User: The target is a bacterial nucleotidyl transferase of the AbiEii/AbiGii toxin family.

Target sequence: MATELEILRVVSDRLTTQGLAFMLTGSFALAFYATPRMTRDLDLVVALVEADVEGLVAAFEADFYIDADAARSAIRTEQLFNLMHLASGIKVDLIVRKAAPYRQLEFSRRQAVDLAGIRTWIVSREDLILSKLVWARDSGSELQLRDVRALLDTTADSGYLRDWAARLGVSALLEKVSS

Starting minibinder: MRRAEFVRVFERIAAHSRPARAFLEELRERGPEEAVEVIRRLKSPLLERTVRAFMRVHGARSLEEFLRRLFAE

All structures and binding effects here are computed predictions, with no experimental measurements behind them. What does L46Q do to the binder?

Model: L46Q is predicted to weaken binding. Leu46, on binder helix 4, rests against the target's Tyr65 and Asp67, while the glutamine candidate has no reliable placement. A polar amide probably suits the tyrosine ring less well than leucine does. The starting design remains the parent sequence.

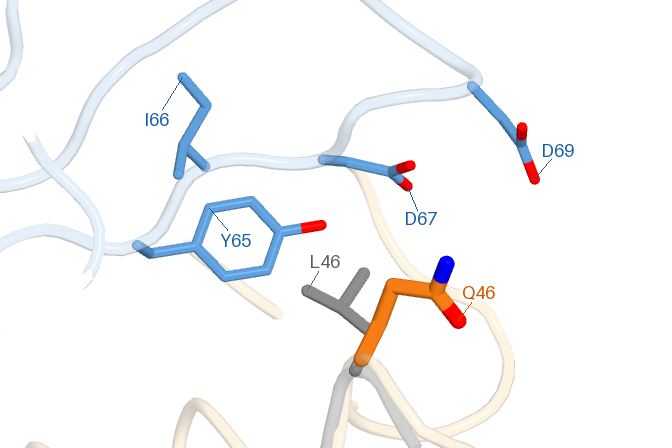
L46Q near target Tyr65, Ile66, Asp67 and Asp69, with the old side chain gray, the new one orange and target residues blue. Dashes in these pictures mark polar contacts in a single prediction; only those that persist from model to model count as bonds in the text.

User: What about R12E, on helix 1?

Model: Predicted affinity increases with R12E. Binder Arg12 forms a salt bridge with target Asp41, hydrogen-bonds to the Gly89 backbone and touches Met84, but also lies against the positively charged Lys91. Glu12 keeps the Met84 contact and pairs with Lys91, while binder Arg49 gains packing against target Glu61. Relief of charge repulsion may contribute, as may losing arginine's bulk. R12E joins the parent sequence.

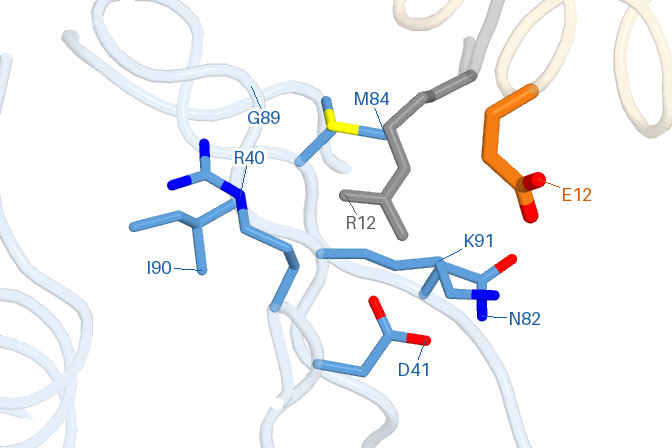
R12E with target Asp41, Met84, Gly89 and Lys91.

User: How does R8G fare?

Model: R8G leaves predicted affinity essentially unchanged. Arg8, on binder helix 1, hydrogen-bonds to the target's Gly89 backbone but sits near its like-charged Arg40. Glycine makes no lasting contact, so losing an attraction and a repulsion may cancel out. The parent sequence keeps Arg8.

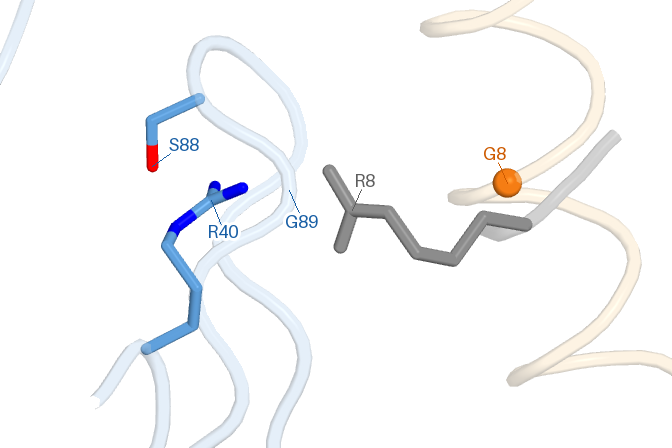
R8G beside target Arg40, Ser88 and Gly89.

User: And V9R, next door?

Model: V9R is predicted to weaken binding sharply. Binder Val9 nestles against target Met84, and with arginine there is no dependable bound arrangement. A long, charged side chain probably fits poorly against that nonpolar methionine. Val9 stays.

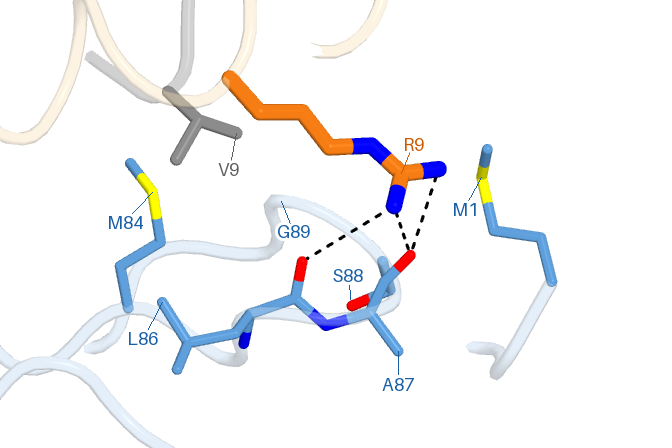
V9R with target Met1, Met84 and the Leu86 to Gly89 stretch.

User: What happens with T50Q?

Model: Predicted affinity decreases greatly with T50Q, so the swap is dropped. Thr50, a turn along binder helix 4 from Leu46, also lies against target Tyr65. The glutamine candidate cannot be placed with confidence, which suggests that the ring favors a compact neighbor here.

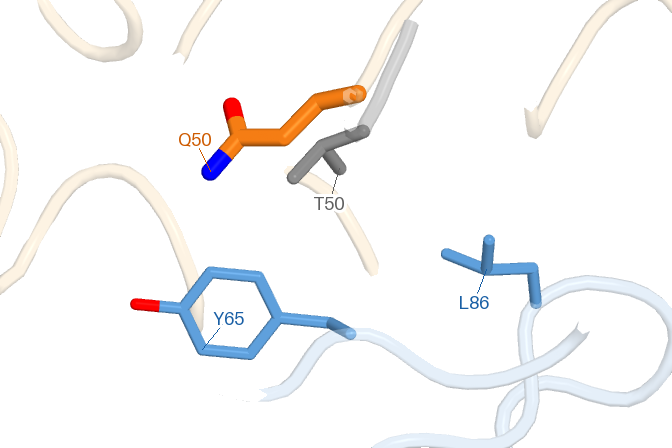
T50Q near target Tyr65 and Leu86.

User: What is the effect of E26L?

Model: E26L is predicted to weaken binding substantially. Glu26, on binder helix 2, has no persistent contact with the target, yet the leucine candidate lacks a well-defined complex. The contacts do not explain this result. Glu26 is retained.

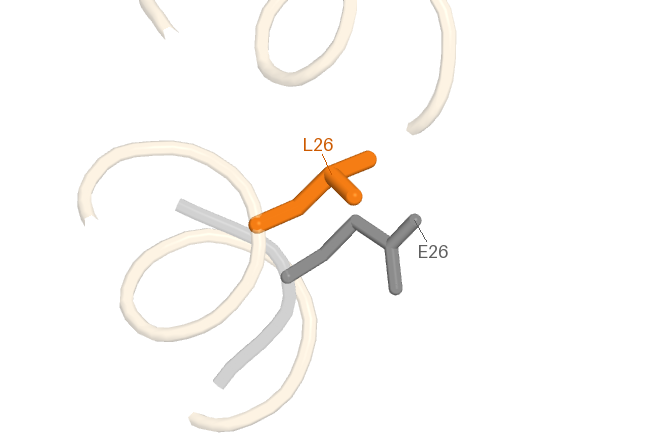
E26L, with no target residue close enough to be drawn.

User: How about L46F?

Model: L46F brings a large decrease in predicted affinity. Binder Leu46 fits against target Tyr65 and Asp67, whereas phenylalanine leaves the binder's position uncertain. Since both a polar amide and an aromatic ring fare worse, leucine's shape probably matters along with its hydrophobicity. Leu46 remains.

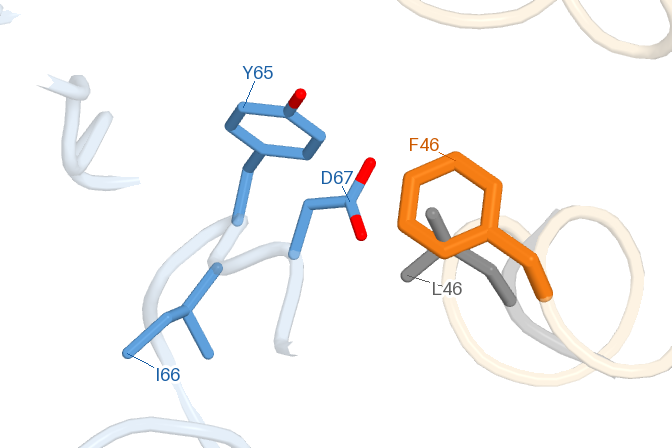
L46F beside target Tyr65, Ile66 and Asp67.

User: What does the charge reversal R49E do?

Model: R49E is predicted to weaken binding markedly. Arg49, on binder helix 4, lies against target Glu61 and forms a salt bridge with it. The candidate yields no trustworthy complex, plausibly because two negative charges would now face each other. Arg49 is kept.

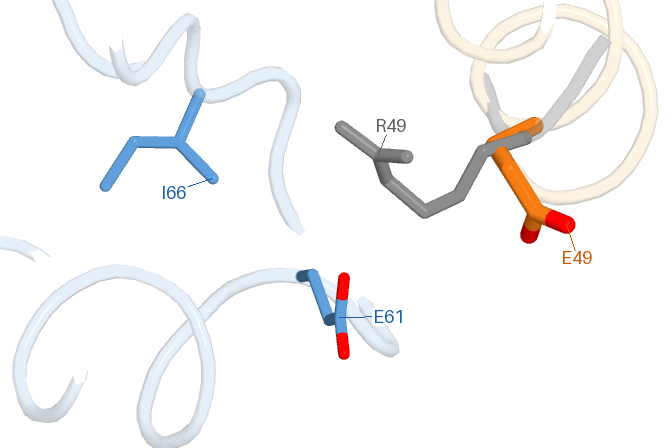
R49E laid onto the earlier design's pose, near target Glu61 and Ile66.

User: And V9E?

Model: With V9E, predicted affinity decreases steeply. Binder Val9 touches target Met84, but glutamate, like arginine, leaves the docking unresolved. Both charges fare badly, suggesting that this spot favors a small nonpolar side chain. The parent sequence is unchanged.

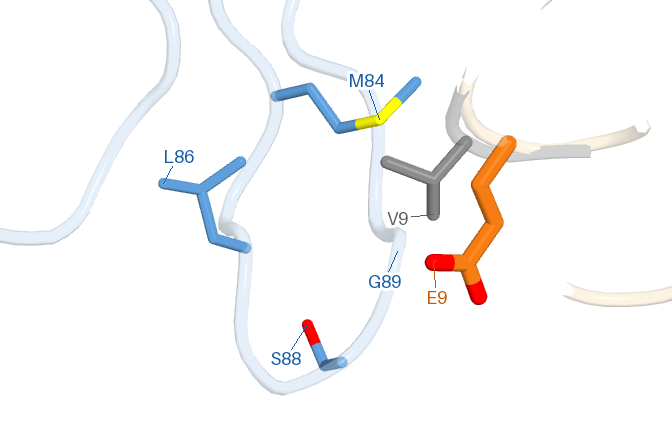
V9E with target Met84, Leu86, Ser88 and Gly89.

User: What comes of H16N?

Model: H16N is predicted to strengthen binding. His16, on binder helix 1, hydrogen-bonds to target Asn82, while Asn16 only grazes the target's Tyr65, Asp67 and Asn82. A smaller polar residue may be easier to accommodate, although these faint contacts do not account for the gain. H16N is carried forward alongside R12E.

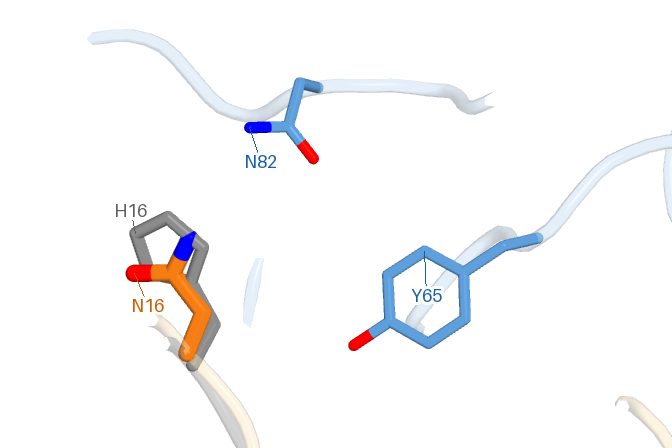
H16N near target Tyr65 and Asn82.

User: How does the E12K candidate compare?

Model: E12K increases predicted affinity. Binder Glu12 touches target Met84 and pairs with Lys91, whereas Lys12 leans on target Gly89. Contacts shift elsewhere too: binder Val9, Ile13 and Asn16 gain contacts with target Ser88, Leu86 and Met84, respectively. Meanwhile, binder Arg8 loses its hydrogen bond to the target's Gly89 backbone, and binder Ile13 and Val57 part from target Tyr65 and Asp63, respectively.

Charge pairing with target Lys91 therefore cannot explain all the results at this position. Glutamate and lysine both lack arginine's broad guanidinium group, and lysine may also let helix 1 settle more favorably, at least with Asn16 present. The parent sequence now carries Lys12 and Asn16.

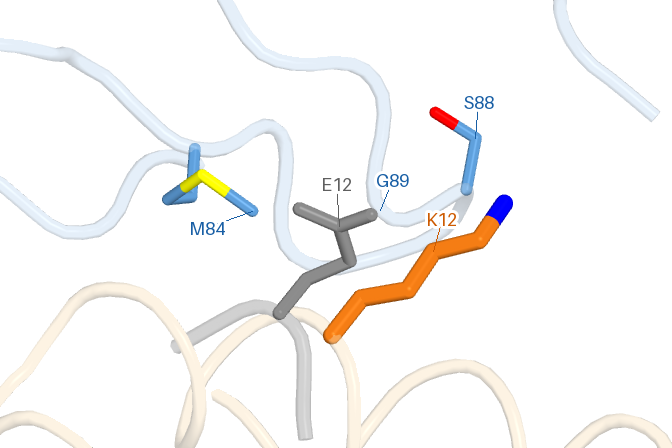
E12K, with the old binder laid onto the new pose, near target Met84, Ser88 and Gly89.

User: What about R56Y?

Model: R56Y is predicted to weaken binding considerably. Arg56, on binder helix 4, hydrogen-bonds to the backbone of target Ala62, and the tyrosine candidate has no convincing placement. A rigid ring may be unable to reproduce the reach of arginine's flexible donor. Arg56 stays.

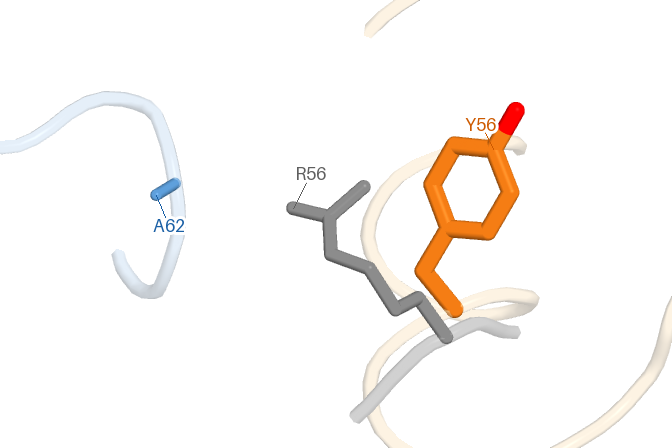
R56Y beside target Ala62.

User: What does H58M do?

Model: Predicted affinity decreases sharply with H58M, and the swap is not kept. His58, on binder helix 4, hydrogen-bonds to the target's Leu86 backbone and rests against its Ala87. With methionine, the complex is poorly defined. That side chain offers packing but cannot donate the hydrogen bond, which may explain the loss.

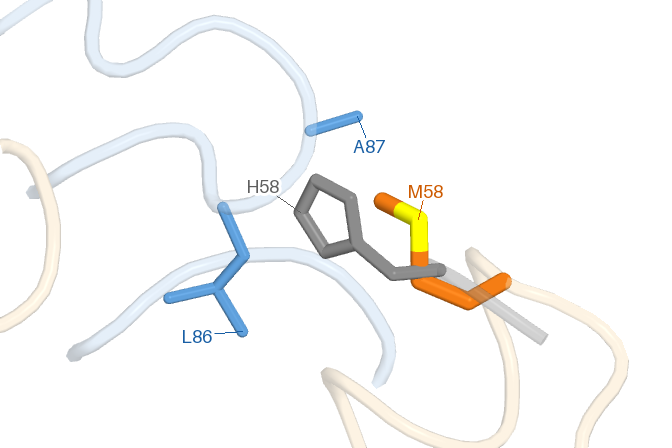
H58M near target Leu86 and Ala87.

User: And H58Y at the same position?

Model: H58Y is also predicted to weaken binding greatly. No reliable arrangement replaces binder His58's contacts with target Leu86 and Ala87. Tyrosine has a ring and a donor, but it is larger and its hydroxyl sits farther out. Taken with methionine, this suggests that the loop favors histidine's particular size and donor position. His58 is retained.

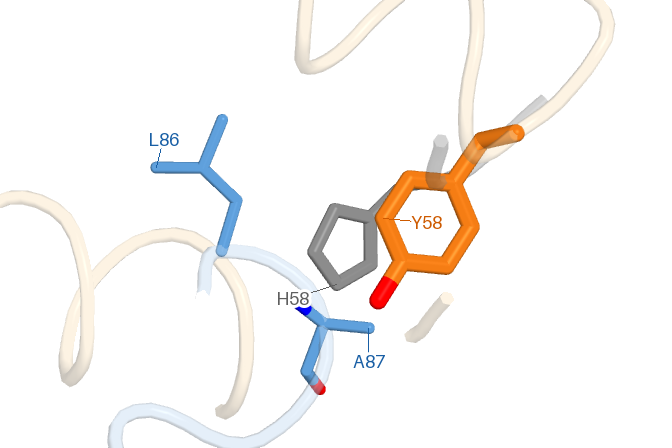
H58Y near target Leu86 and Ala87.

User: How does I13T fare?

Model: I13T causes a large decrease in predicted affinity. Ile13, on binder helix 1, sits against target Met84 and Leu86, while the threonine candidate has no clear bound position. Threonine is similarly branched but smaller and polar, so it probably covers this hydrophobic patch poorly. Ile13 stays.

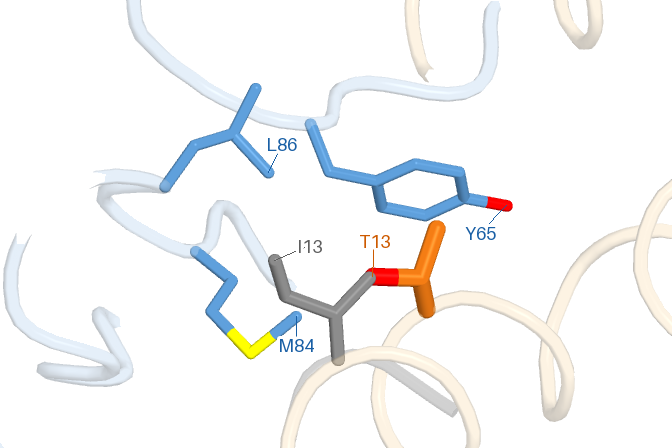
I13T with target Tyr65, Met84 and Leu86.

User: Which design is best overall?

Model: The design carrying R12K and H16N relative to the start is best, with a large increase in predicted affinity and a confidently modelled interface.

Final sequence: MRRAEFVRVFEKIAANSRPARAFLEELRERGPEEAVEVIRRLKSPLLERTVRAFMRVHGARSLEEFLRRLFAE

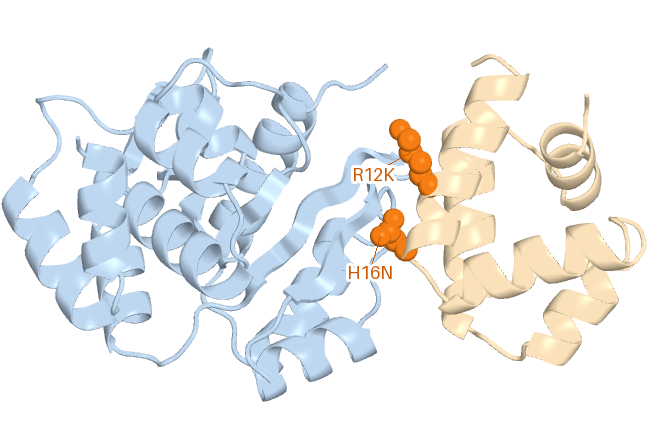
The final complex, with the target pale blue, the binder pale orange and the changed side chains, Lys12 and Asn16, as orange spheres.

User: What does this target want from a binder?

Model: The predictions favor two helices covering the target's Tyr65 and its Met84 to Gly89 stretch. On binder helix 1, they favor nonpolar Val9 by target Ser88, hydrophobic Ile13 on Met84 and Leu86, slender Lys12 by Gly89, and small, polar Asn16 by Met84.

On binder helix 4, they favor aliphatic Leu46 and compact Thr50 against target Tyr65, with the donors Arg56 and His58 reaching the target backbone at Ala62 and Leu86. Binder Glu5, Ser17, Phe54 and Val57 also make contact, but no swap tests them.

The predictions disfavor charge at binder position 9, a smaller polar residue at 13, glutamine at 46 or 50, aromatic rings at 46 or 56, glutamate at 49, and methionine or tyrosine at 58. They also favor keeping Glu26 over leucine, even though it lies outside the interface.